Editing a nanobody against a PqqD family protein

The target is a PqqD family protein from Methylibium sp., and the sequence used here may be a single domain of it.

Target sequence: MSITIRRDDSLMVREVDGELVVLDTSSNLVHQFNRTAALIWRLCAAASPPEAMADALVEAFDVERQTALRDVAETMAKLRSLNLLADAS

Starting nanobody sequence: QVQLVESGGGLVQAGGSLRLSCAASGSIDNIILTGWYRQAPGKQRELVAAIFKKGRIFYADSVKGRFTLSRDNAKNTVYLQMNSLKPEDTAVYYCNVETKRDYWGQGTQVTVSS

Modelled complex:
Amino acid sequence: MSITIRRDDSLMVREVDGELVVLDTSSNLVHQFNRTAALIWRLCAAASPPEAMADALVEAFDVERQTALRDVAETMAKLRSLNLLADAS
Amino acid sequence: QVQLVESGGGLVQAGGSLRLSCAASGSIDNIILTGWYRQAPGKQRELVAAIFKKGRIFYADSVKGRFTLSRDNAKNTVYLQMNSLKPEDTAVYYCNVETKRDYWGQGTQVTVSS
Repeated sequence: MSITIRRDDSLMVREVDGELVVLDTSSNLVHQFNRTAALIWRLCAAASPPEAMADALVEAFDVERQTALRDVAETMAKLRSLNLLADAS
Repeated sequence: QVQLVESGGGLVQAGGSLRLSCAASGSIDNIILTGWYRQAPGKQRELVAAIFKKGRIFYADSVKGRFTLSRDNAKNTVYLQMNSLKPEDTAVYYCNVETKRDYWGQGTQVTVSS
């Protein structure tokens, strides 16, 4: 898996109580991510594969793994739609 | 704040073994996972192995059967035993702890010569 968070200096990230606020200065948009999406963000930035992201969600939030896999897929699609991802092949 | 200290890296011939350690300098609450990532020159960082709070362990396919992750809760330390090392394992290895935020070590170099 070669997808990660966009790594330019246009993103300003602030963590508050496990949630994230991301200012994208290239688009002047502010994004808010709840604790679930914030965990996915951090693992994506670390270059973790989606399976490990799902396992982390199960561990952190005590959800069923199938639900976690769906949440990872949906969050990754959202990050892509917001132009927050980069292909790192 | 908490600092992660990696140790155990070095130069080793192919087929050899190394044991990496990651110790936290203070207490960390609500750990979701502790993991090892690596980054080789010109390559993207990849997850090598992670141990989750309840003890489940993830291994990348490329290291499965050769690397073993273990945890010593008394010493607040996580170990990566690397056996049957290959030149392809050459990389900087980073320790990571995930909570409501992430913590990273500075990295330890592993070099496997042929």

The site is mostly helical. It mixes nonpolar target residues, including Leu39, Ala46, Pro49, Ala56, Ala60 and Phe61, with charged ones, including Arg35, Arg42, Asp55 and Glu59.

All structures and binding effects here are computed predictions, not measurements. Numbering is sequential along each chain and follows no antibody scheme. Residues belong to the nanobody unless identified as the target's. Each round edits the parent, meaning the best design so far, and is judged against it.

Round 1. For the p.Lys100Ser variant, in which direction, if any, does binding move?

Result: No real change is predicted, and the parent stays. In CDR3, Lys100 forms a salt bridge with target Asp17 and rests against target Gly18, but lies near the like-charged target Arg35. Serine keeps only the backbone hydrogen bond to target Arg42. The lost attraction and the relieved repulsion may roughly cancel.

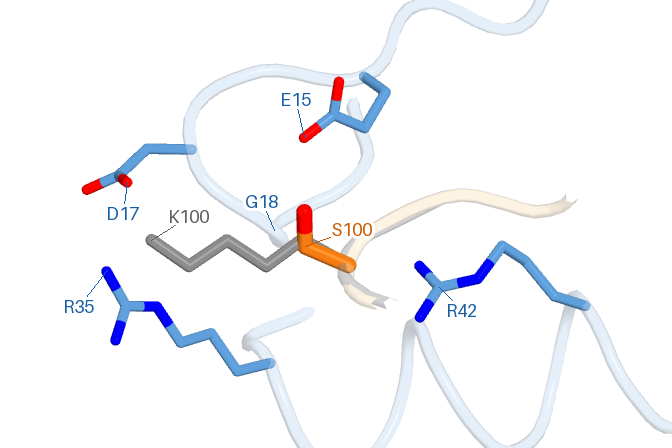
The p.Lys100Ser edit, with the old side chain gray, the new one orange, and target residues including Asp17, Gly18, Arg35 and Arg42 blue. These views use one predicted model apiece and draw its polar contacts as dashes; the description keeps to bonds found in a majority of the models.

Round 2. What is p.Leu33Trp likely to do to binding?

Result: Likely diminish it greatly, so the edit is dropped. Leu33 in CDR1 only grazes target Leu43 and Ala56. With tryptophan, the nanobody cannot be placed reliably on the target. The large indole may not fit, though there are no new contacts to confirm this.

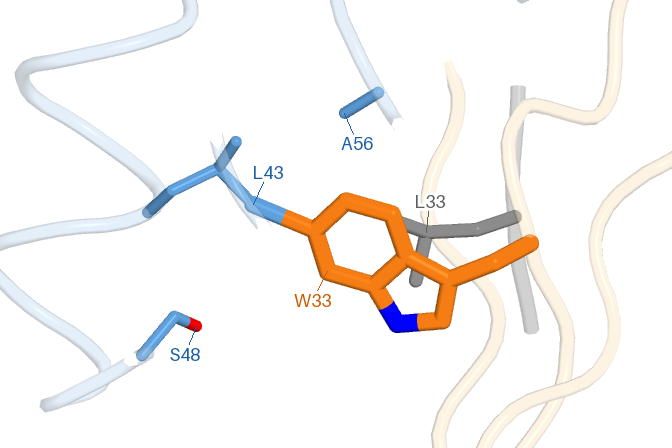
The p.Leu33Trp edit with target Leu43, Ser48 and Ala56.

Round 3. What happens to binding in the p.Lys100Phe variant?

Result: It likely goes up, and Phe100 joins the parent. The salt bridge to target Asp17 goes, but the ring packs against target Arg35, Ala60 and Phe61, and its backbone still bonds to target Arg42. Serine also removes the charge, without benefit, so the new packing is the probable source of the gain.

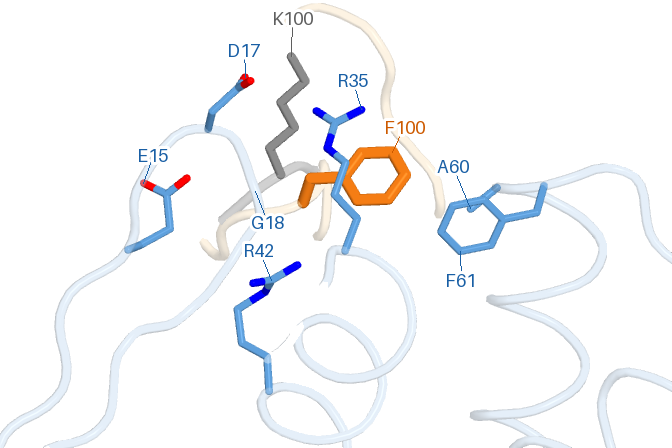
The p.Lys100Phe edit with target Asp17, Arg35, Arg42, Ala60 and Phe61.

Round 4. Could p.Phe58Val weaken the interaction with the target?

Result: Yes, it likely weakens it, and Phe58 stays. This CDR2 ring lies against target Pro49, whereas valine merely brushes target Asp55. Aromatic faces pair well with proline rings, and valine is probably too short to replace that contact.

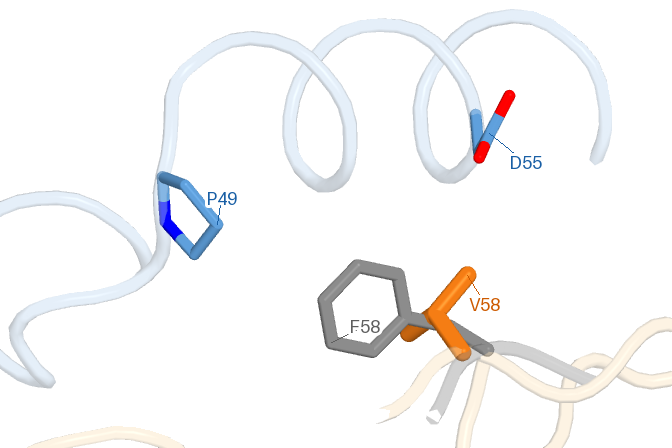
The p.Phe58Val edit with target Pro49 and Asp55.

Round 5. Suppose p.Phe100Leu is swapped in. Would that be an upgrade for binding?

Result: No, a predicted downgrade, so Phe100 remains. Leucine keeps the backbone hydrogen bond to target Arg42 but loses the packing against target Arg35, Ala60 and Phe61. Being nonpolar seems insufficient here without the reach and flat face of a ring.

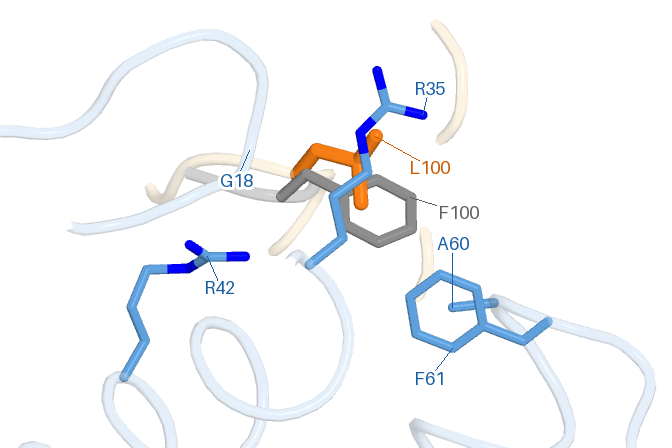
The p.Phe100Leu edit with target Arg35, Arg42, Ala60 and Phe61.

Round 6. Would p.Arg101Gly help or hurt the interaction with the target?

Result: It is predicted to help, and Gly101 is carried forward. Arg101 in CDR3 hardly meets target Arg42. Glycine makes a backbone hydrogen bond to target Glu15, while Phe100 loses its own to target Arg42. Glycine's flexibility may let the loop settle differently, an effect that could depend on the surrounding sequence.

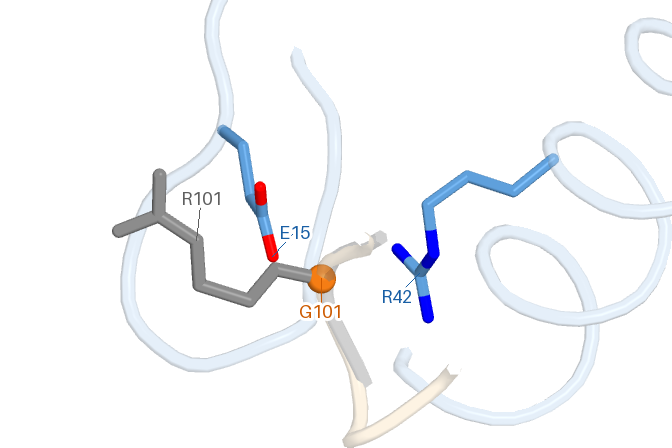
The p.Arg101Gly edit with target Glu15 and Arg42.

Round 7. For the p.Phe52Tyr + p.Lys53Arg variant, in which direction, if any, does binding move?

Result: Upward. Predicted binding improves, and both CDR2 edits enter the parent. Tyr52 preserves the ring's packing against target Asp55, Ala56 and Glu59 and adds a hydrogen bond to the backbone of target Ala52. Arg53 keeps lysine's contacts with target Glu59, adding a salt bridge and a further hydrogen bond to that residue's backbone. Either edit or both could supply the gain.

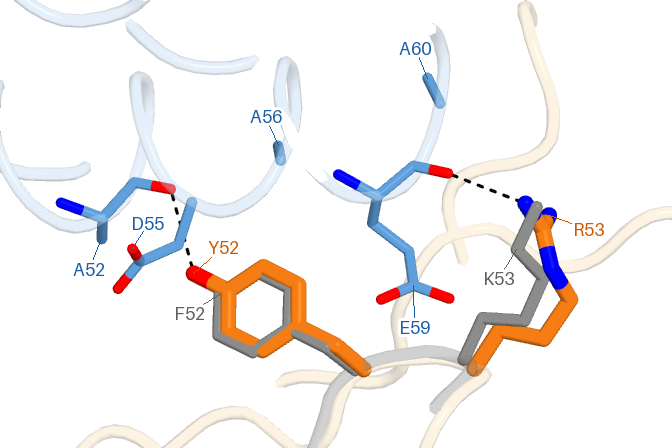
The p.Phe52Tyr + p.Lys53Arg edits with target Ala52, Asp55, Ala56 and Glu59.

Round 8. What is p.Ile32Leu + p.Tyr52Arg likely to do to binding?

Result: Likely diminish it sharply, and neither edit is kept. In the parent, Ile32 in CDR1 covers target Leu39, Ala56, Glu59 and Ala60, and Tyr52 covers an overlapping patch. The variant yields no dependable bound arrangement. Altered branching or the loss of the ring could spoil a close fit, but their effects cannot be separated.

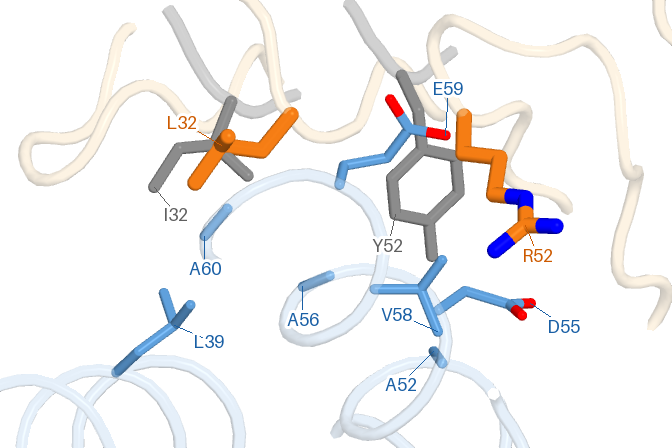
The p.Ile32Leu + p.Tyr52Arg edits with target Leu39, Ala52, Asp55, Ala56, Glu59 and Ala60.

Round 9. What happens to binding in the p.Asp102Ser variant?

Result: It likely stays put, and the parent is unchanged. Asp102 in CDR3 leans on target Arg42, which serine scarcely reaches. Thr99 gains a backbone hydrogen bond to that same arginine, so the lost packing may be either minor or compensated.

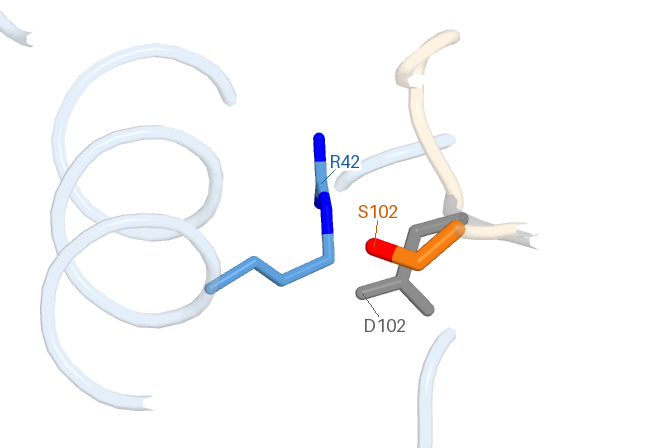
The p.Asp102Ser edit with target Arg42.

Round 10. Could p.Leu33Phe + p.Gly101Arg weaken the interaction with the target?

Result: Yes, it likely weakens it, and both edits are dropped. Phe33 packs against target Leu43, which leucine only grazes, while Glu98 loses its packing against target Arg42. Gly101 in this parent only skims target Glu15 and Arg42, and arginine does likewise. Crowding by the ring is possible, but the contacts do not settle the cause.

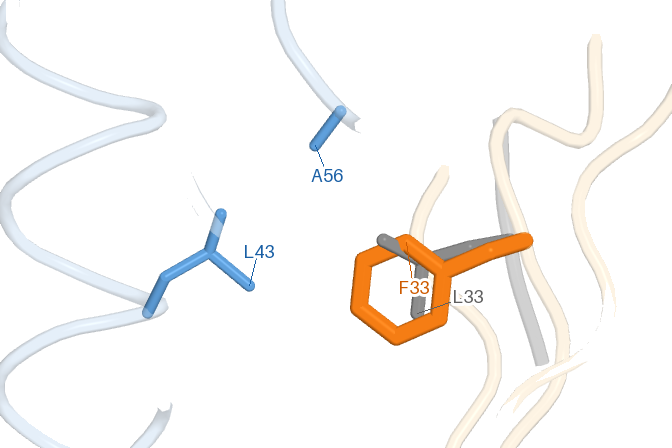
The p.Leu33Phe edit with target Leu43 and Ala56.

Round 11. Suppose p.Lys54Ser + p.Gly101Arg is swapped in. Would that be an upgrade for binding?

Result: No, the prediction is more of a wash, and the parent stands. In CDR2, Ser54 keeps the backbone hydrogen bond to target Glu59 and trades lysine's packing there for a side-chain hydrogen bond. Position 101 again makes only glancing contact, and the outcome suggests that Arg101 alone does not explain round 10.

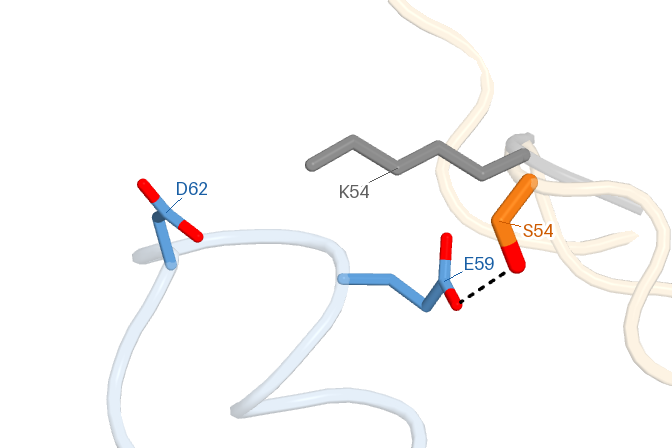
The p.Lys54Ser edit with target Glu59 and Asp62.

Round 12. Would p.Arg56Tyr help or hurt the interaction with the target?

Result: It is expected to hurt, so Arg56 stays. This CDR2 arginine forms a salt bridge with target Asp55, despite lying near target Arg65. Tyrosine still packs against the aspartate and hydrogen-bonds to it, but a neutral hydroxyl apparently cannot replace the charge pair.

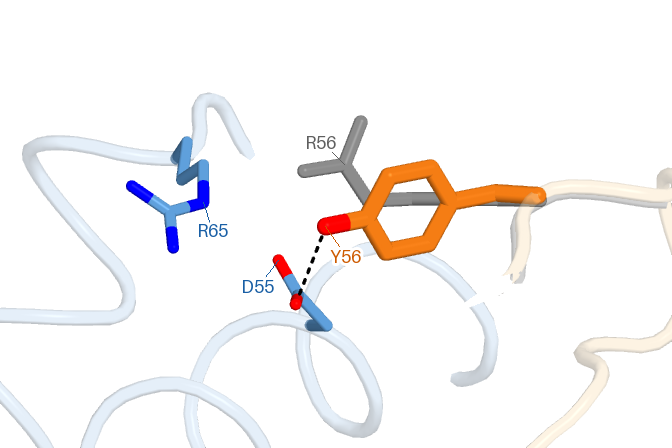
The p.Arg56Tyr edit with target Asp55 and Arg65.

Round 13. For the p.Lys54Ser + p.Glu98Leu variant, in which direction, if any, does binding move?

Result: Downward. Predicted binding deteriorates, and the pair is discarded. Ser54 behaves as before. In CDR3, Leu98 retains glutamate's packing against target Leu39 and Arg42 and adds target Leu43, but loses the salt bridge to the arginine. Since Ser54 is tolerated in round 11, that missing bridge is the likelier cause.

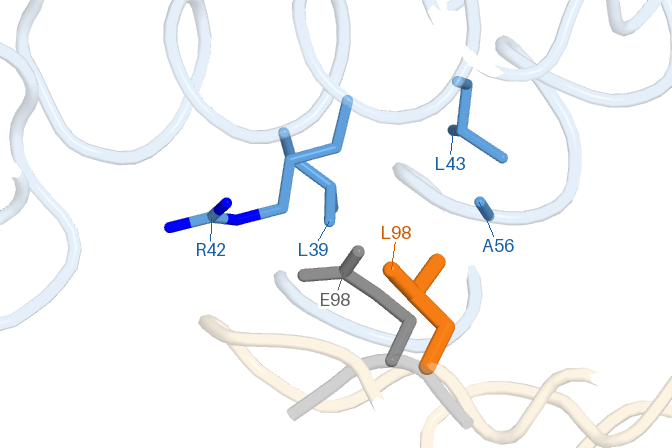
The p.Glu98Leu edit with target Leu39, Arg42 and Leu43.

Round 14. What is p.Arg53Tyr + p.Phe100Leu likely to do to binding?

Result: Likely diminish it greatly, so the parent stays. Tyr53 still touches target Glu59 but lacks arginine's salt bridge and extra hydrogen bond. Leu100 rests on target Gly18 instead of target Arg35, Ala60 and Phe61. Leucine alone is unfavorable in round 5, and the larger drop here suggests that losing Arg53 adds to the cost.

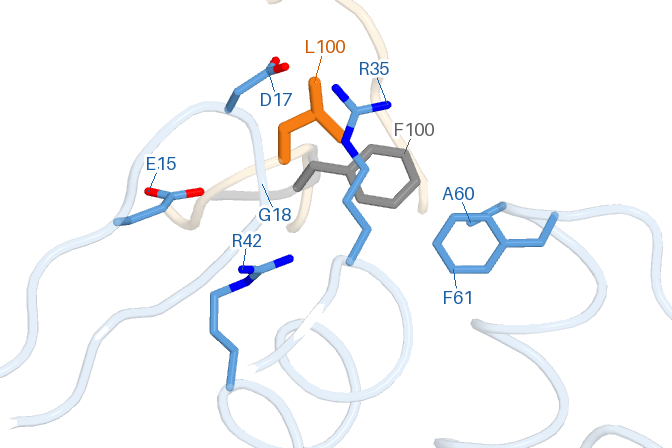
The p.Phe100Leu edit with target Gly18, Arg35, Ala60 and Phe61.

Round 15. What happens to binding in the p.Leu33Phe + p.Asp102Leu variant?

Result: It likely stays put, and neither edit is adopted. Leu102 lies against target Arg42 as aspartate does. Phe33 gains packing against target Leu43, but Ile32 loses its packing against target Leu39 and Ala56. The ring may simply win contact at its neighbor's expense.

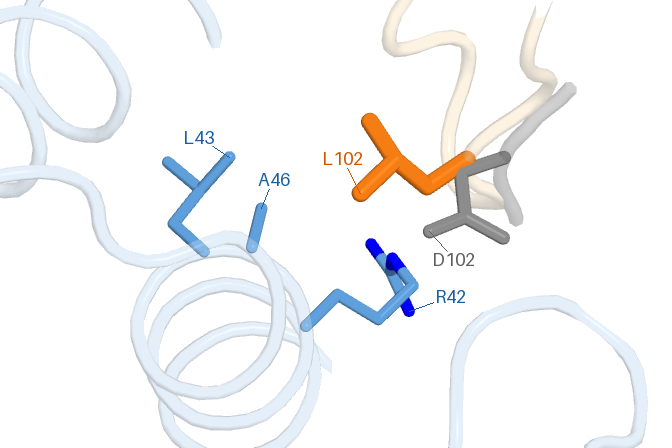
The p.Asp102Leu edit with target Arg42, Leu43 and Ala46.

Round 16. Could p.Lys54Ser weaken the interaction with the target?

Result: Unlikely; predicted binding stays similar, and the parent keeps Lys54. Serine again exchanges packing against target Glu59 for a hydrogen bond, with the backbone bond intact. Its neutrality alone strengthens the case that p.Glu98Leu causes the loss in round 13.

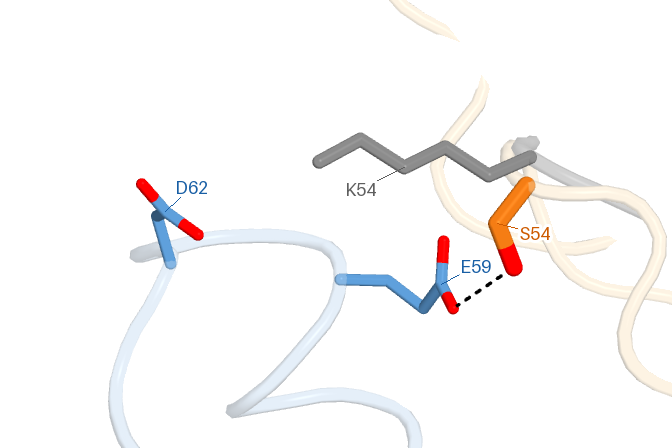
The p.Lys54Ser edit with target Glu59 and Asp62.

Round 17. Suppose p.Gly101Arg is swapped in. Would that be an upgrade for binding?

Result: No, a predicted wash, so Gly101 remains. Both residues only skim target Glu15 and Arg42, and with arginine present Phe100 regains its backbone hydrogen bond to target Arg42. Glycine's advantage from round 6 does not show in this parent, perhaps because its bond to target Glu15 is already absent.

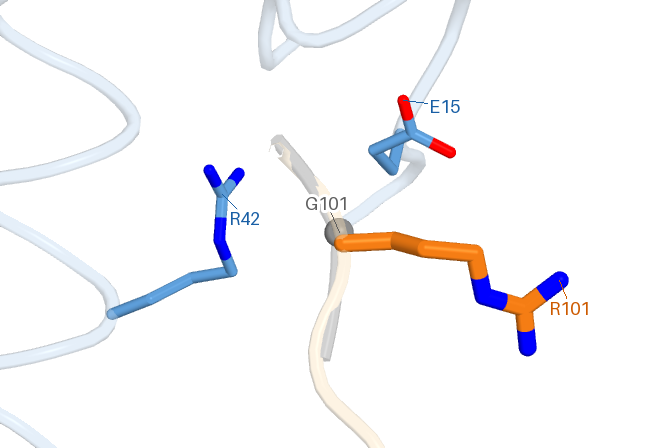
The p.Gly101Arg edit with target Glu15 and Arg42.

Round 18. Would p.Ile31Val help or hurt the interaction with the target?

Result: Neither, really, by the prediction, and the parent is retained. Neither isoleucine nor valine at this CDR1 position makes lasting contact with the target, which probably explains why trimming a methyl group matters so little.

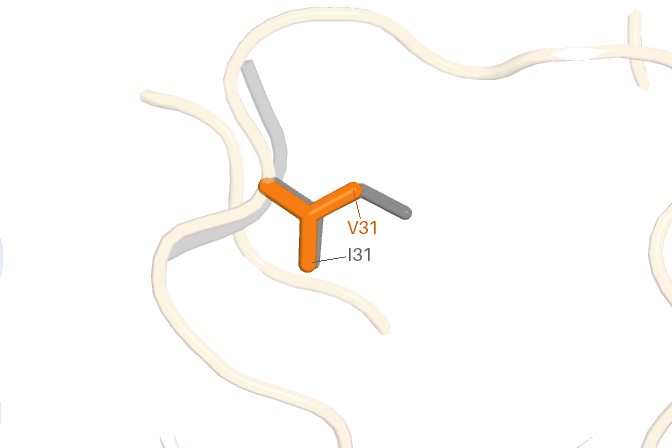
The p.Ile31Val edit, with no target residue near enough to be drawn.

Round 19. For the p.Lys54Arg variant, in which direction, if any, does binding move?

Result: No clear change is predicted, and Lys54 stays. Arginine keeps lysine's contacts and adds salt bridges to target Glu59 and Asp62, plus a hydrogen bond to the backbone of target Val58. The contacts alone do not explain the lack of gain. The cost of shedding water and ordering a flexible side chain may offset them.

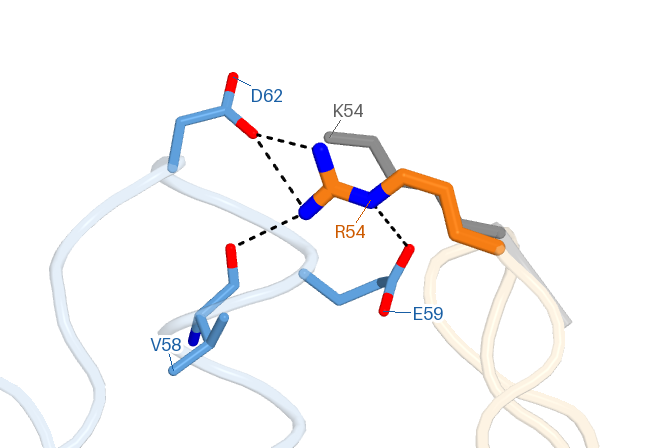
The p.Lys54Arg edit with target Val58, Glu59 and Asp62.

The best design overall is the parent formed in round 7. It carries p.Phe52Tyr + p.Lys53Arg + p.Lys100Phe + p.Arg101Gly, has a confidently modelled interface, and is predicted to bind far better than the starting nanobody.

Final sequence: QVQLVESGGGLVQAGGSLRLSCAASGSIDNIILTGWYRQAPGKQRELVAAIYRKGRIFYADSVKGRFTLSRDNAKNTVYLQMNSLKPEDTAVYYCNVETFGDYWGQGTQVTVSS

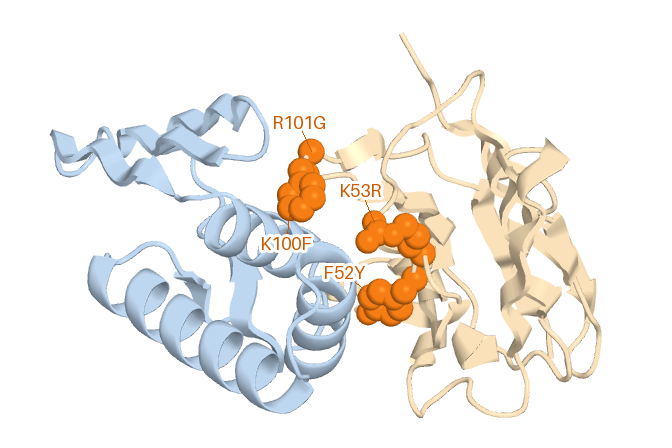
The whole final complex, with the target pale blue, the nanobody pale orange, and side chains that differ from the start as orange spheres.

Against this target, the predictions favor aromatic rings on the site's nonpolar patches: Phe100 against target Ala60, Phe61 and nearby Arg35, Tyr52 over target Ala56, and Phe58 on target Pro49. Ile32 shares this packing, although it is never edited alone. Framework residues Tyr37, Arg45, Leu47 and Trp104 cover the area around target Ala46 and Pro49, but their importance is untested.

The predictions also favor matched charges, with Arg56 facing target Asp55, Glu98 facing target Arg42 and, on the evidence of paired edits only, Arg53 facing target Glu59. Positions 31, 54 and 102 tolerate the alternatives tried, and glycine's benefit at 101 depends on context. The changes to avoid are aliphatic replacements for the rings at 58 and 100, neutral replacements for those matched charges, the p.Ile32Leu + p.Tyr52Arg pair, and extra bulk at 33, where phenylalanine shows no benefit in either pairing and tryptophan brings a large predicted loss.